# A Nanobody Against a YhcN/YlaJ Sporulation Lipoprotein

A methionine in a loop just beyond a helix offers a flexible, hydrophobic handhold on the target, a YhcN/YlaJ family sporulation lipoprotein from *Paenibacillus larvae*. All structures and outcomes here are computed, and none is measured in the laboratory.

Target sequence: MNNAQIATRLEQIAKSNPNVQKARCVVFGRTAIVGIDIKEDMKRSQVGSVKFSVAEALKKDPYGANSVVTADADVNKRISNILEETRKGRPITGFTTELSDIVGRIMPQLPRDTQIAPNTNMNSTPQDPASPGSAAQ

Starting nanobody: QVQLQESGGGLVQAGGSLRLSCAASGSTSSISSMGWYRQAPGKQRELVAVIFAEITFYADSVKGRFTISRDNAKNTVYLQMDSLRPEDTAVYYCNAKNLNADDTQYWGQGTQVTVSS

Modelled complex:
């Protein structure tokens, strides 16, 4: 299956969710970024639920297991611009800087210092203060 | 369950280089991104670099000096650190994420990097 066929397949999976109005997918290497437009009357907490549901649906597909889903409107416009340029014949390799910036925007930028345990004060003596590296097991 | 094991930390003189490695083991088929975070004393943990498929991202403070790479067959990510500065001194943590799932991510135990003047 080529990249255009993969992109169409993943877009169809995303659009099968009734709360997704539009989807577009850029494929690069063995993974993809899937941008979704969600109904405008939804609250932010509902957007996260829809994004998660789409990600779960994509996970079931062999080509969707390594995709990432975004509902960010700015990112979606940037994905659409890349796709428009590739339709005009520009290779995807000409967009590596833009794709890097997109990845940086949709990945968590700052870690939470409480990923393992509740607040640790400077006076905490019975706890092991050197356990920062566990994401909630 | 995924376990991450960092190696390659140590003491290095300013201007020097180190290469960090992080090997993932366990149920690694679901990992879609790997990266490095660091935490200096008295500071919050911060993103250093992430690799997602063929795309990399770097914090501004390390662009041009650090390079992340990934060996998918070995489930190992590397951080080549060149032109090291004293402000790069931190504990460096490997991170792995399943980007298709509900916030599943994994952390290594950390490896100390100390850059002396």
């Amino acid at each position: 299956m080529n990249n255009a066929q993969i992109a169409t397949r993943l877009e169809q999976i995303a659009k099968s969710n009734p709360n997704v109005q539009k989807a577009r997918c850029v494929v690069f290497g063995r993974t993809a970024i899937v941008g979704i437009d969600i109904k405008e009357d939804m609250k932010r907490s509902q957007v996260g639920s829809v994004k998660f549901s789409v990600a779960e649906a994509l996970k079931k597909d062999p080509y969707g297991a390594n995709s990432v889903v975004t509902a960010d409107a700015d990112v979606n416009k940037r994905i659409s611009n890349i796709l428009e340029e590739t339709r005009k014949g520009r290779p995807i390799t000409g967009f590596t800087t833009e794709l890097s910036d997109i990845v940086g925007r949709i990945m968590p930028q700052l870690p939470r210092d409480t990923q393992i345990a509740p607040n640790t004060n400077m006076n905490s003596t019975p706890q092991d203060p050197a356990s920062p590296g566990s994401a909630a097991q | 369950q995924v376990q991450l094991q960092e190696s390659g930390g140590g003491l290095v003189q300013a201007g020097g280089s180190l290469r960090l490695s992080c090997a993932a083991s366990g149920s690694t088929s679901s990992i879609s991104s790997m990266g490095w975070y660091r935490q200096a004393p008295g500071k919050q943990r911060e993103l250093v670099a992430v690799i997602f498929a063929e795309i990399t991202f770097y914090a501004d403070s390390v662009k041009g000096r650090f390079t992340i790479s990934r060996d998918n067959a070995k489930n190992t990510v590397y951080l080549q650190m060149d032109s090291l500065r004293p402000e790069d001194t931190a504990v460096y943590y490997c991170n792995a994420k399943n980007l298709n799932a509900d916030d599943t991510q994994y952390w290594g135990q950390g490896t100390q990097v100390t850059v002396s003047s």

Numbering runs sequentially along each chain and follows no antibody scheme. Substitutions are always in the nanobody, and each trial is compared with the working design, the best so far.

## 1. Position 100

The first trial puts glutamine in place of CDR3's Asn100, which grazes target Ala55, Glu56, Lys59, Ser67 and Val68. Relative to the starting design, this weakens the predicted association. No reliable pose emerges; the longer amide may fit poorly here.

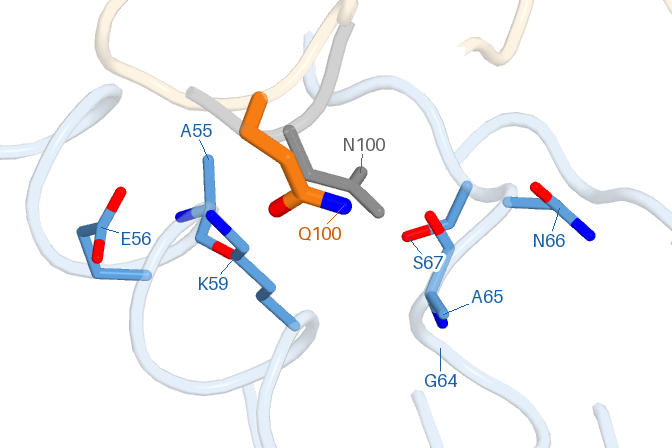
Glutamine (orange) in place of Asn100 (gray), overlaid on the earlier pose near target Ala55 and Ser67 (blue). Only one of the repeated predictions is pictured each time, with dashes for its possible hydrogen bonds; the discussion ignores those that don't recur across predictions.

## 2. Position 55

Valine replaces CDR2's Ile55, which rests against target Phe28, Leu99 and Val103. The complex is likely looser than with the working design. Its geometry is uncertain, but valine, one carbon shorter, probably underfills this hydrophobic patch.

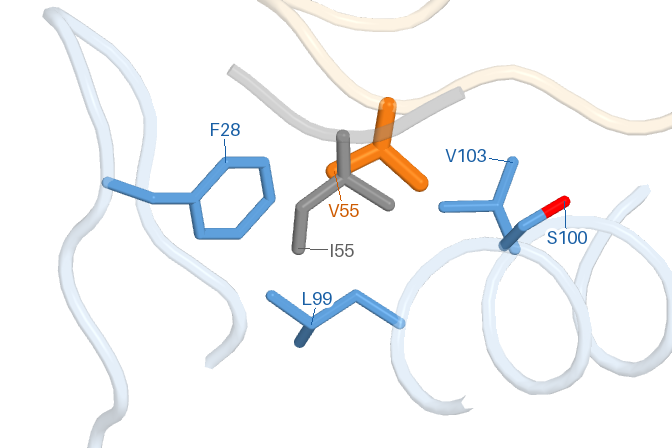
Valine in place of Ile55, with target Phe28, Leu99 and Val103.

## 3. Position 32

Asparagine replaces CDR1's Ser32, which has no consistent target contact. All told, the variant is predicted to bind far more strongly, and it becomes the working design. Asn32 only brushes target Ser67, but the pose shifts and binder Ala101 meets target Phe52. The benefit may therefore be indirect, arising from how the loops settle.

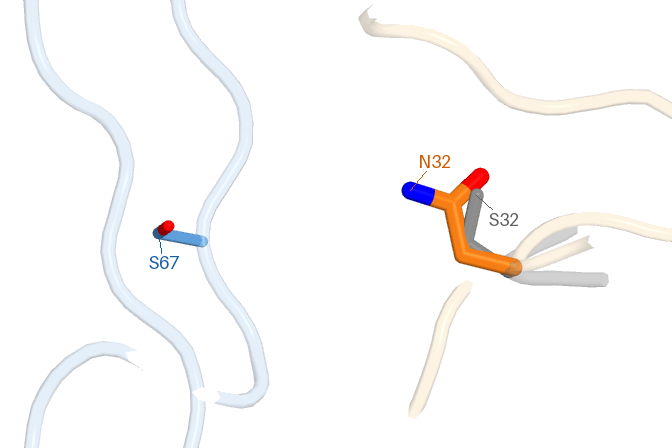
Asparagine in place of Ser32 near target Ser67, with the old binder overlaid on the new pose.

## 4. Position 99

Tryptophan replaces CDR3's Leu99, which lies against target Val68 and Met107. Against the working design, the variant loses heavily on predicted affinity. It cannot be placed with confidence, perhaps because the rigid indole is too bulky for a space that accommodates leucine.

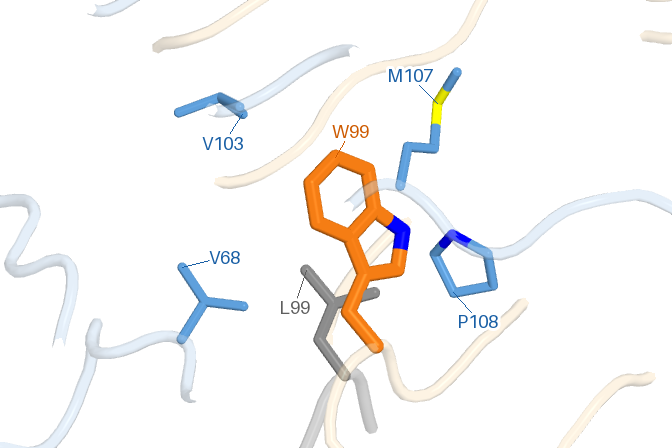
Tryptophan in place of Leu99, with target Val68 and Met107.

## 5. Positions 54 and 99

Tyrosine replaces CDR2's Glu54, and methionine replaces Leu99. The glutamate lies against target Phe28 and Gly29 and hydrogen-bonds to Thr31 and the Arg30 backbone; the leucine touches target Val68 and Met107. Per the model, the pair probably lowers affinity sharply. In a shifted pose, Met99 keeps leucine's partners and adds target Ile106, while Tyr54 makes no lasting contact. The lost hydrogen bonds are a plausible cause, though neither substitution is isolated.

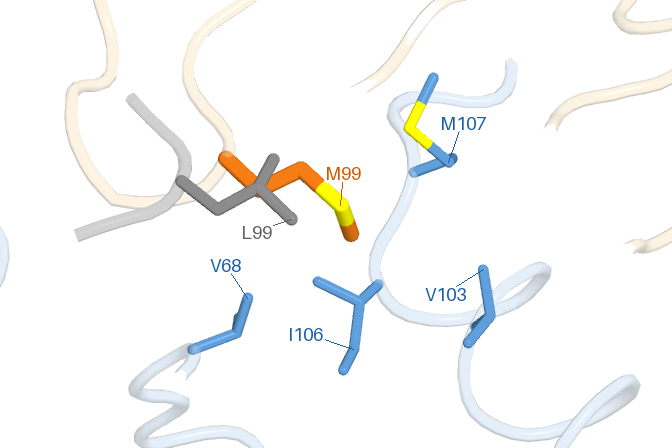
Methionine in place of Leu99, with target Val68, Ile106 and Met107.

## 6. Positions 53 and 54

This trial combines leucine in place of CDR2's Ala53, which touches target Thr31, with tyrosine in place of its hydrogen-bonding neighbour Glu54. The predicted association is greatly weakened, and no dependable pose remains. Crowding near target Thr31, loss of the carboxylate, or both could be responsible.

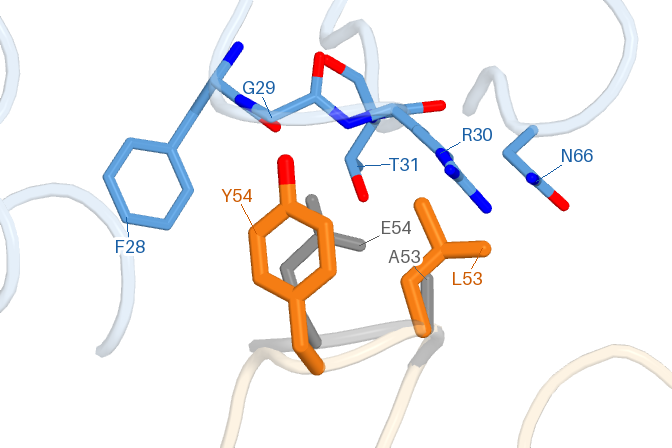
Leucine in place of Ala53 and tyrosine in place of Glu54, overlaid on the earlier pose near target Phe28 to Thr31.

## 7. Position 53

Lysine alone replaces Ala53, beside target Thr31. The resulting complex is likely looser. Lys53 keeps that contact and hydrogen-bonds to target Asn66, but the pose moves. Accommodating a long side chain apparently costs more than the new bond returns.

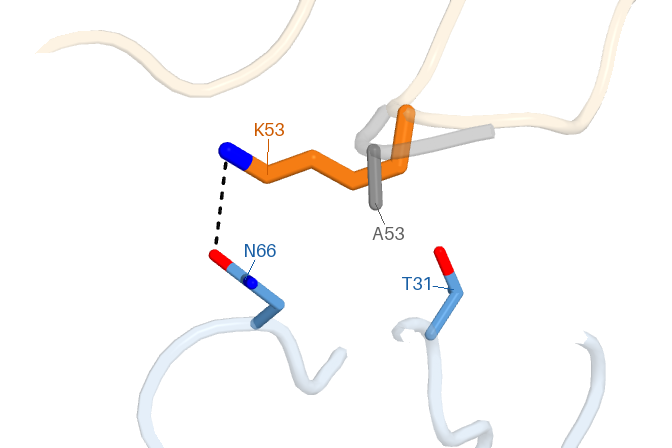
Lysine in place of Ala53, with target Thr31 and Asn66.

## 8. Position 54

Lysine replaces Glu54, the hydrogen-bond partner of target Thr31 and the Arg30 backbone. All told, this variant is expected to bind far more weakly. The model settles on no clear pose. Lysine reverses the charge and cannot accept hydrogen bonds, which suggests that this target loop needs an acceptor.

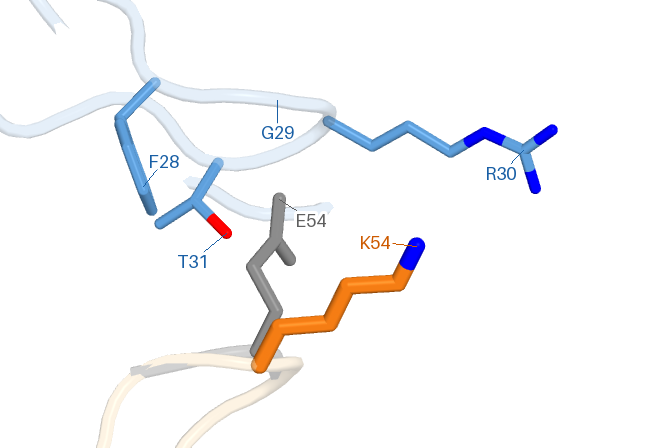
Lysine in place of Glu54, overlaid on the earlier pose near target Arg30 and Thr31.

## 9. Position 54

Arginine now replaces Glu54 against the same stretch of target, Phe28 to Thr31. The variant loses by a wide margin on predicted affinity, again without a trustworthy pose. Like lysine and tyrosine, arginine probably cannot reproduce the carboxylate's hydrogen bonds.

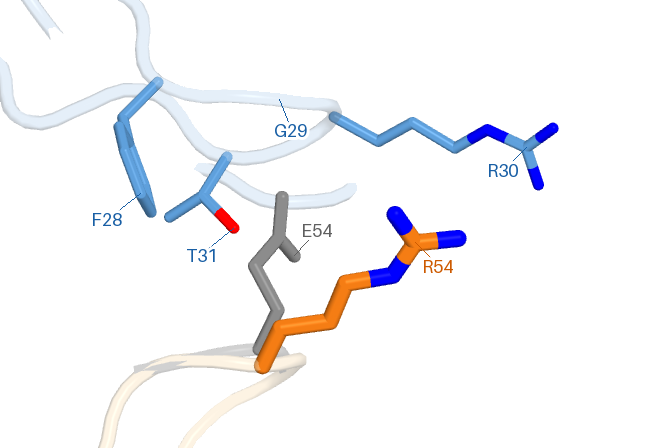
Arginine in place of Glu54, overlaid on the earlier pose near target Phe28 to Thr31.

## 10. Positions 57 and 99

Lysine replaces CDR2's Phe57, which lies on target Asp101 and Gly104, and tyrosine replaces Leu99, beside target Val68 and Met107. Together they probably lower affinity steeply, according to the model. The pose is unresolved. Removing one ring from the helix surface and adding another in leucine's space may each contribute.

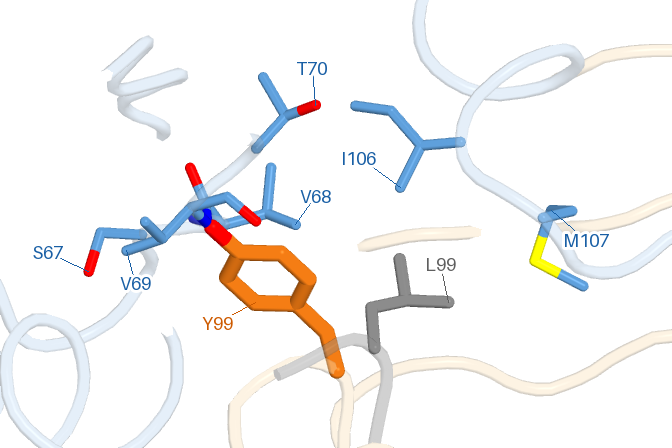
Tyrosine in place of Leu99, overlaid on the earlier pose near target Val68 and Met107.

## 11. Positions 54 and 57

Tyrosine in place of Glu54 accompanies glutamine in place of Phe57, altering contacts with target Phe28 to Thr31 and with target Asp101 and Gly104. The predicted association is much weaker, with no convincing pose. Since every replacement of Glu54 has fared badly, glutamine's own effect cannot be judged.

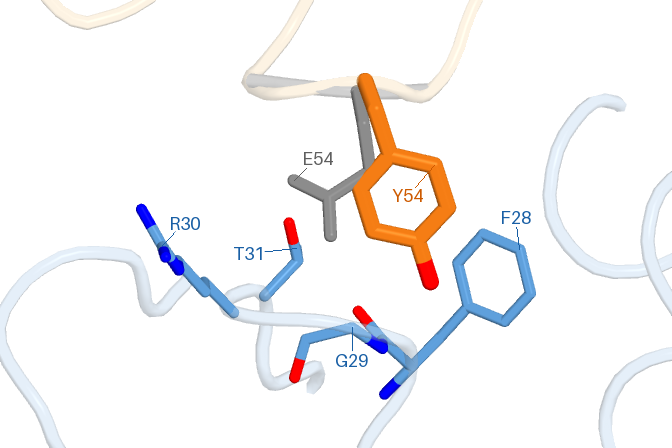
Tyrosine in place of Glu54, overlaid on the earlier pose near target Phe28 to Thr31.

## 12. Position 100

Aspartate replaces Asn100, which in the working design touches target Ala55 and Val68 and hydrogen-bonds to the backbone of Ser67 and Val69. The complex is likely far looser, and its arrangement is uncertain. Aspartate preserves the shape but lacks the amide's hydrogen-bond donor. Taken with glutamine's result, this suggests that both length and donor chemistry matter.

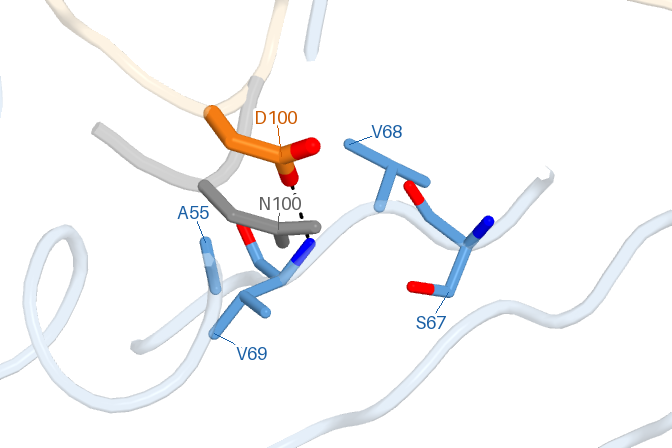
Aspartate in place of Asn100, with target Ala55, Ser67, Val68 and Val69.

## 13. Position 52

Leucine replaces CDR2's Phe52, which contacts target Thr31, Ser67, Val68 and Val103. All told, the variant is predicted to bind more strongly, and it is carried forward. Leu52 retains only the valines. As the pose shifts, binder Leu99 reaches target Ile106, while binder Phe57, Lys97 and Asn100 part from target Asp101, Met107 and Val68, respectively. The smaller side chain may let the hydrophobic surfaces seat better.

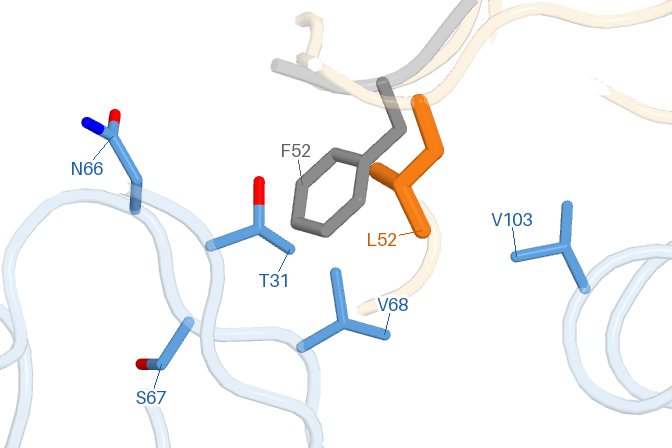
Leucine in place of Phe52, with target Thr31, Ser67, Val68 and Val103.

## 14. Positions 53 and 57

Glycine replaces Ala53, beside target Thr31, and tyrosine replaces Phe57, on target Gly104. This variant wins on predicted affinity and becomes the working design. Gly53 scarcely reaches target Thr31, while Tyr57 covers both Val103 and Gly104 of the helix. Backbone freedom or broader ring packing could explain the gain, but their shares cannot be separated.

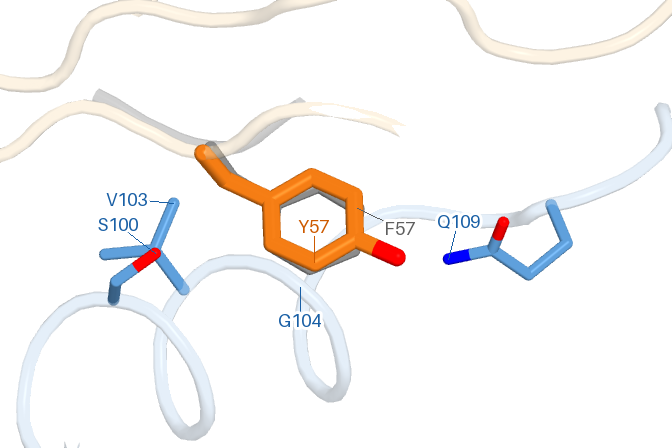
Tyrosine in place of Phe57, with target Val103 and Gly104.

## 15. Position 105

Glutamate replaces CDR3's Gln105, which has no persistent target contact. Per the model, this probably does not alter affinity, and it is not retained. Glu105 skims target Arg112, while binder Asp102 trades its salt bridge with target Lys51 for a backbone hydrogen bond to Arg112. These changes may roughly cancel.

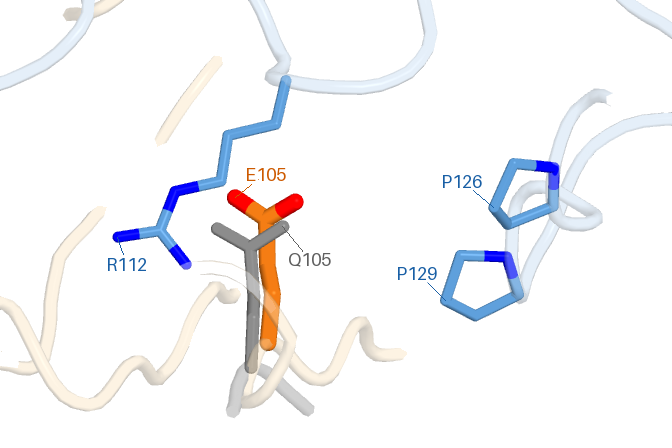
Glutamate in place of Gln105, near target Arg112.

## 16. Positions 50 and 100

Asparagine replaces CDR2's Val50, which rests on target Met107, and isoleucine replaces Asn100, which touches target Ala55 and bonds to the Ser67 and Val69 backbone. The predicted association weakens greatly. Asn50 still meets target Met107 and Ile100 contacts target Phe52 and Ala55, but the backbone bonds disappear. The shifted pose also separates binder Arg45 from target Pro111 and binder Leu99 from target Ile106, and breaks binder Glu54's bond to target Thr31. Either substitution could be at fault, as each seems mismatched in polarity.

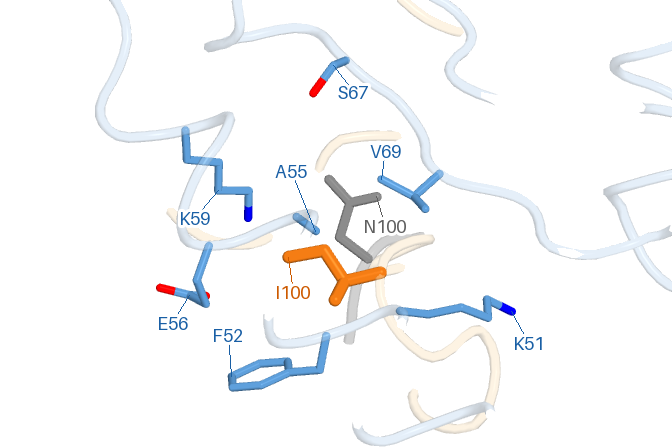
Isoleucine in place of Asn100, with target Phe52, Ala55, Ser67 and Val69.

## What the target wants from a binder

The best design is that of trial 14, carrying Asn32, Leu52, Gly53 and Tyr57. Its interface is confidently modelled, and its predicted binding is far stronger than at the start.

Final nanobody: QVQLQESGGGLVQAGGSLRLSCAASGSTSSINSMGWYRQAPGKQRELVAVILGEITYYADSVKGRFTISRDNAKNTVYLQMDSLRPEDTAVYYCNAKNLNADDTQYWGQGTQVTVSS

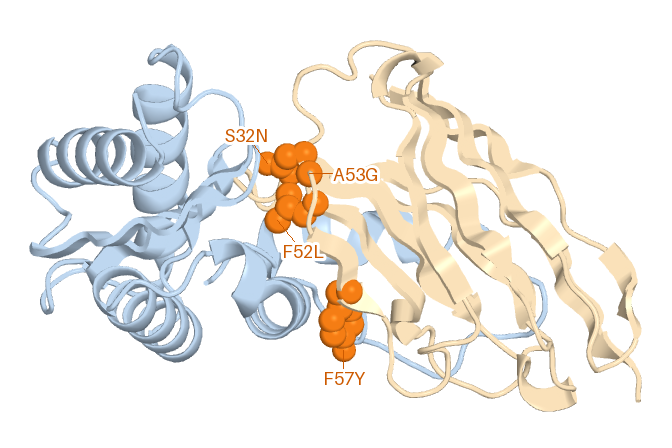
The final complex, with the target pale blue, the binder pale orange and the changed side chains as orange spheres.

The predictions favor a hydrophobic centre of moderately sized aliphatic side chains. Binder Val50, Leu52, Ile55 and Leu99 together cover target Phe28, Val68, Leu99, Val103, Ile106 and Met107, while binder Tyr57 lays a ring along the helix. Framework residues Tyr37, Gln44, Arg45 and Leu47, untested here, hold the target loop from Met107 to Pro111.

Around that centre, they favor specific polar partners: glutamate at binder position 54 for target Thr31 and the Arg30 backbone, and asparagine at 100 for the backbone of target Ser67 and Val69. Asparagine at 32 also helps, probably indirectly, and position 53 appears best kept small. They disfavor positive charge at 53 or 54, shortening Ile55, a bulky ring at 99, and even close relatives of Asn100.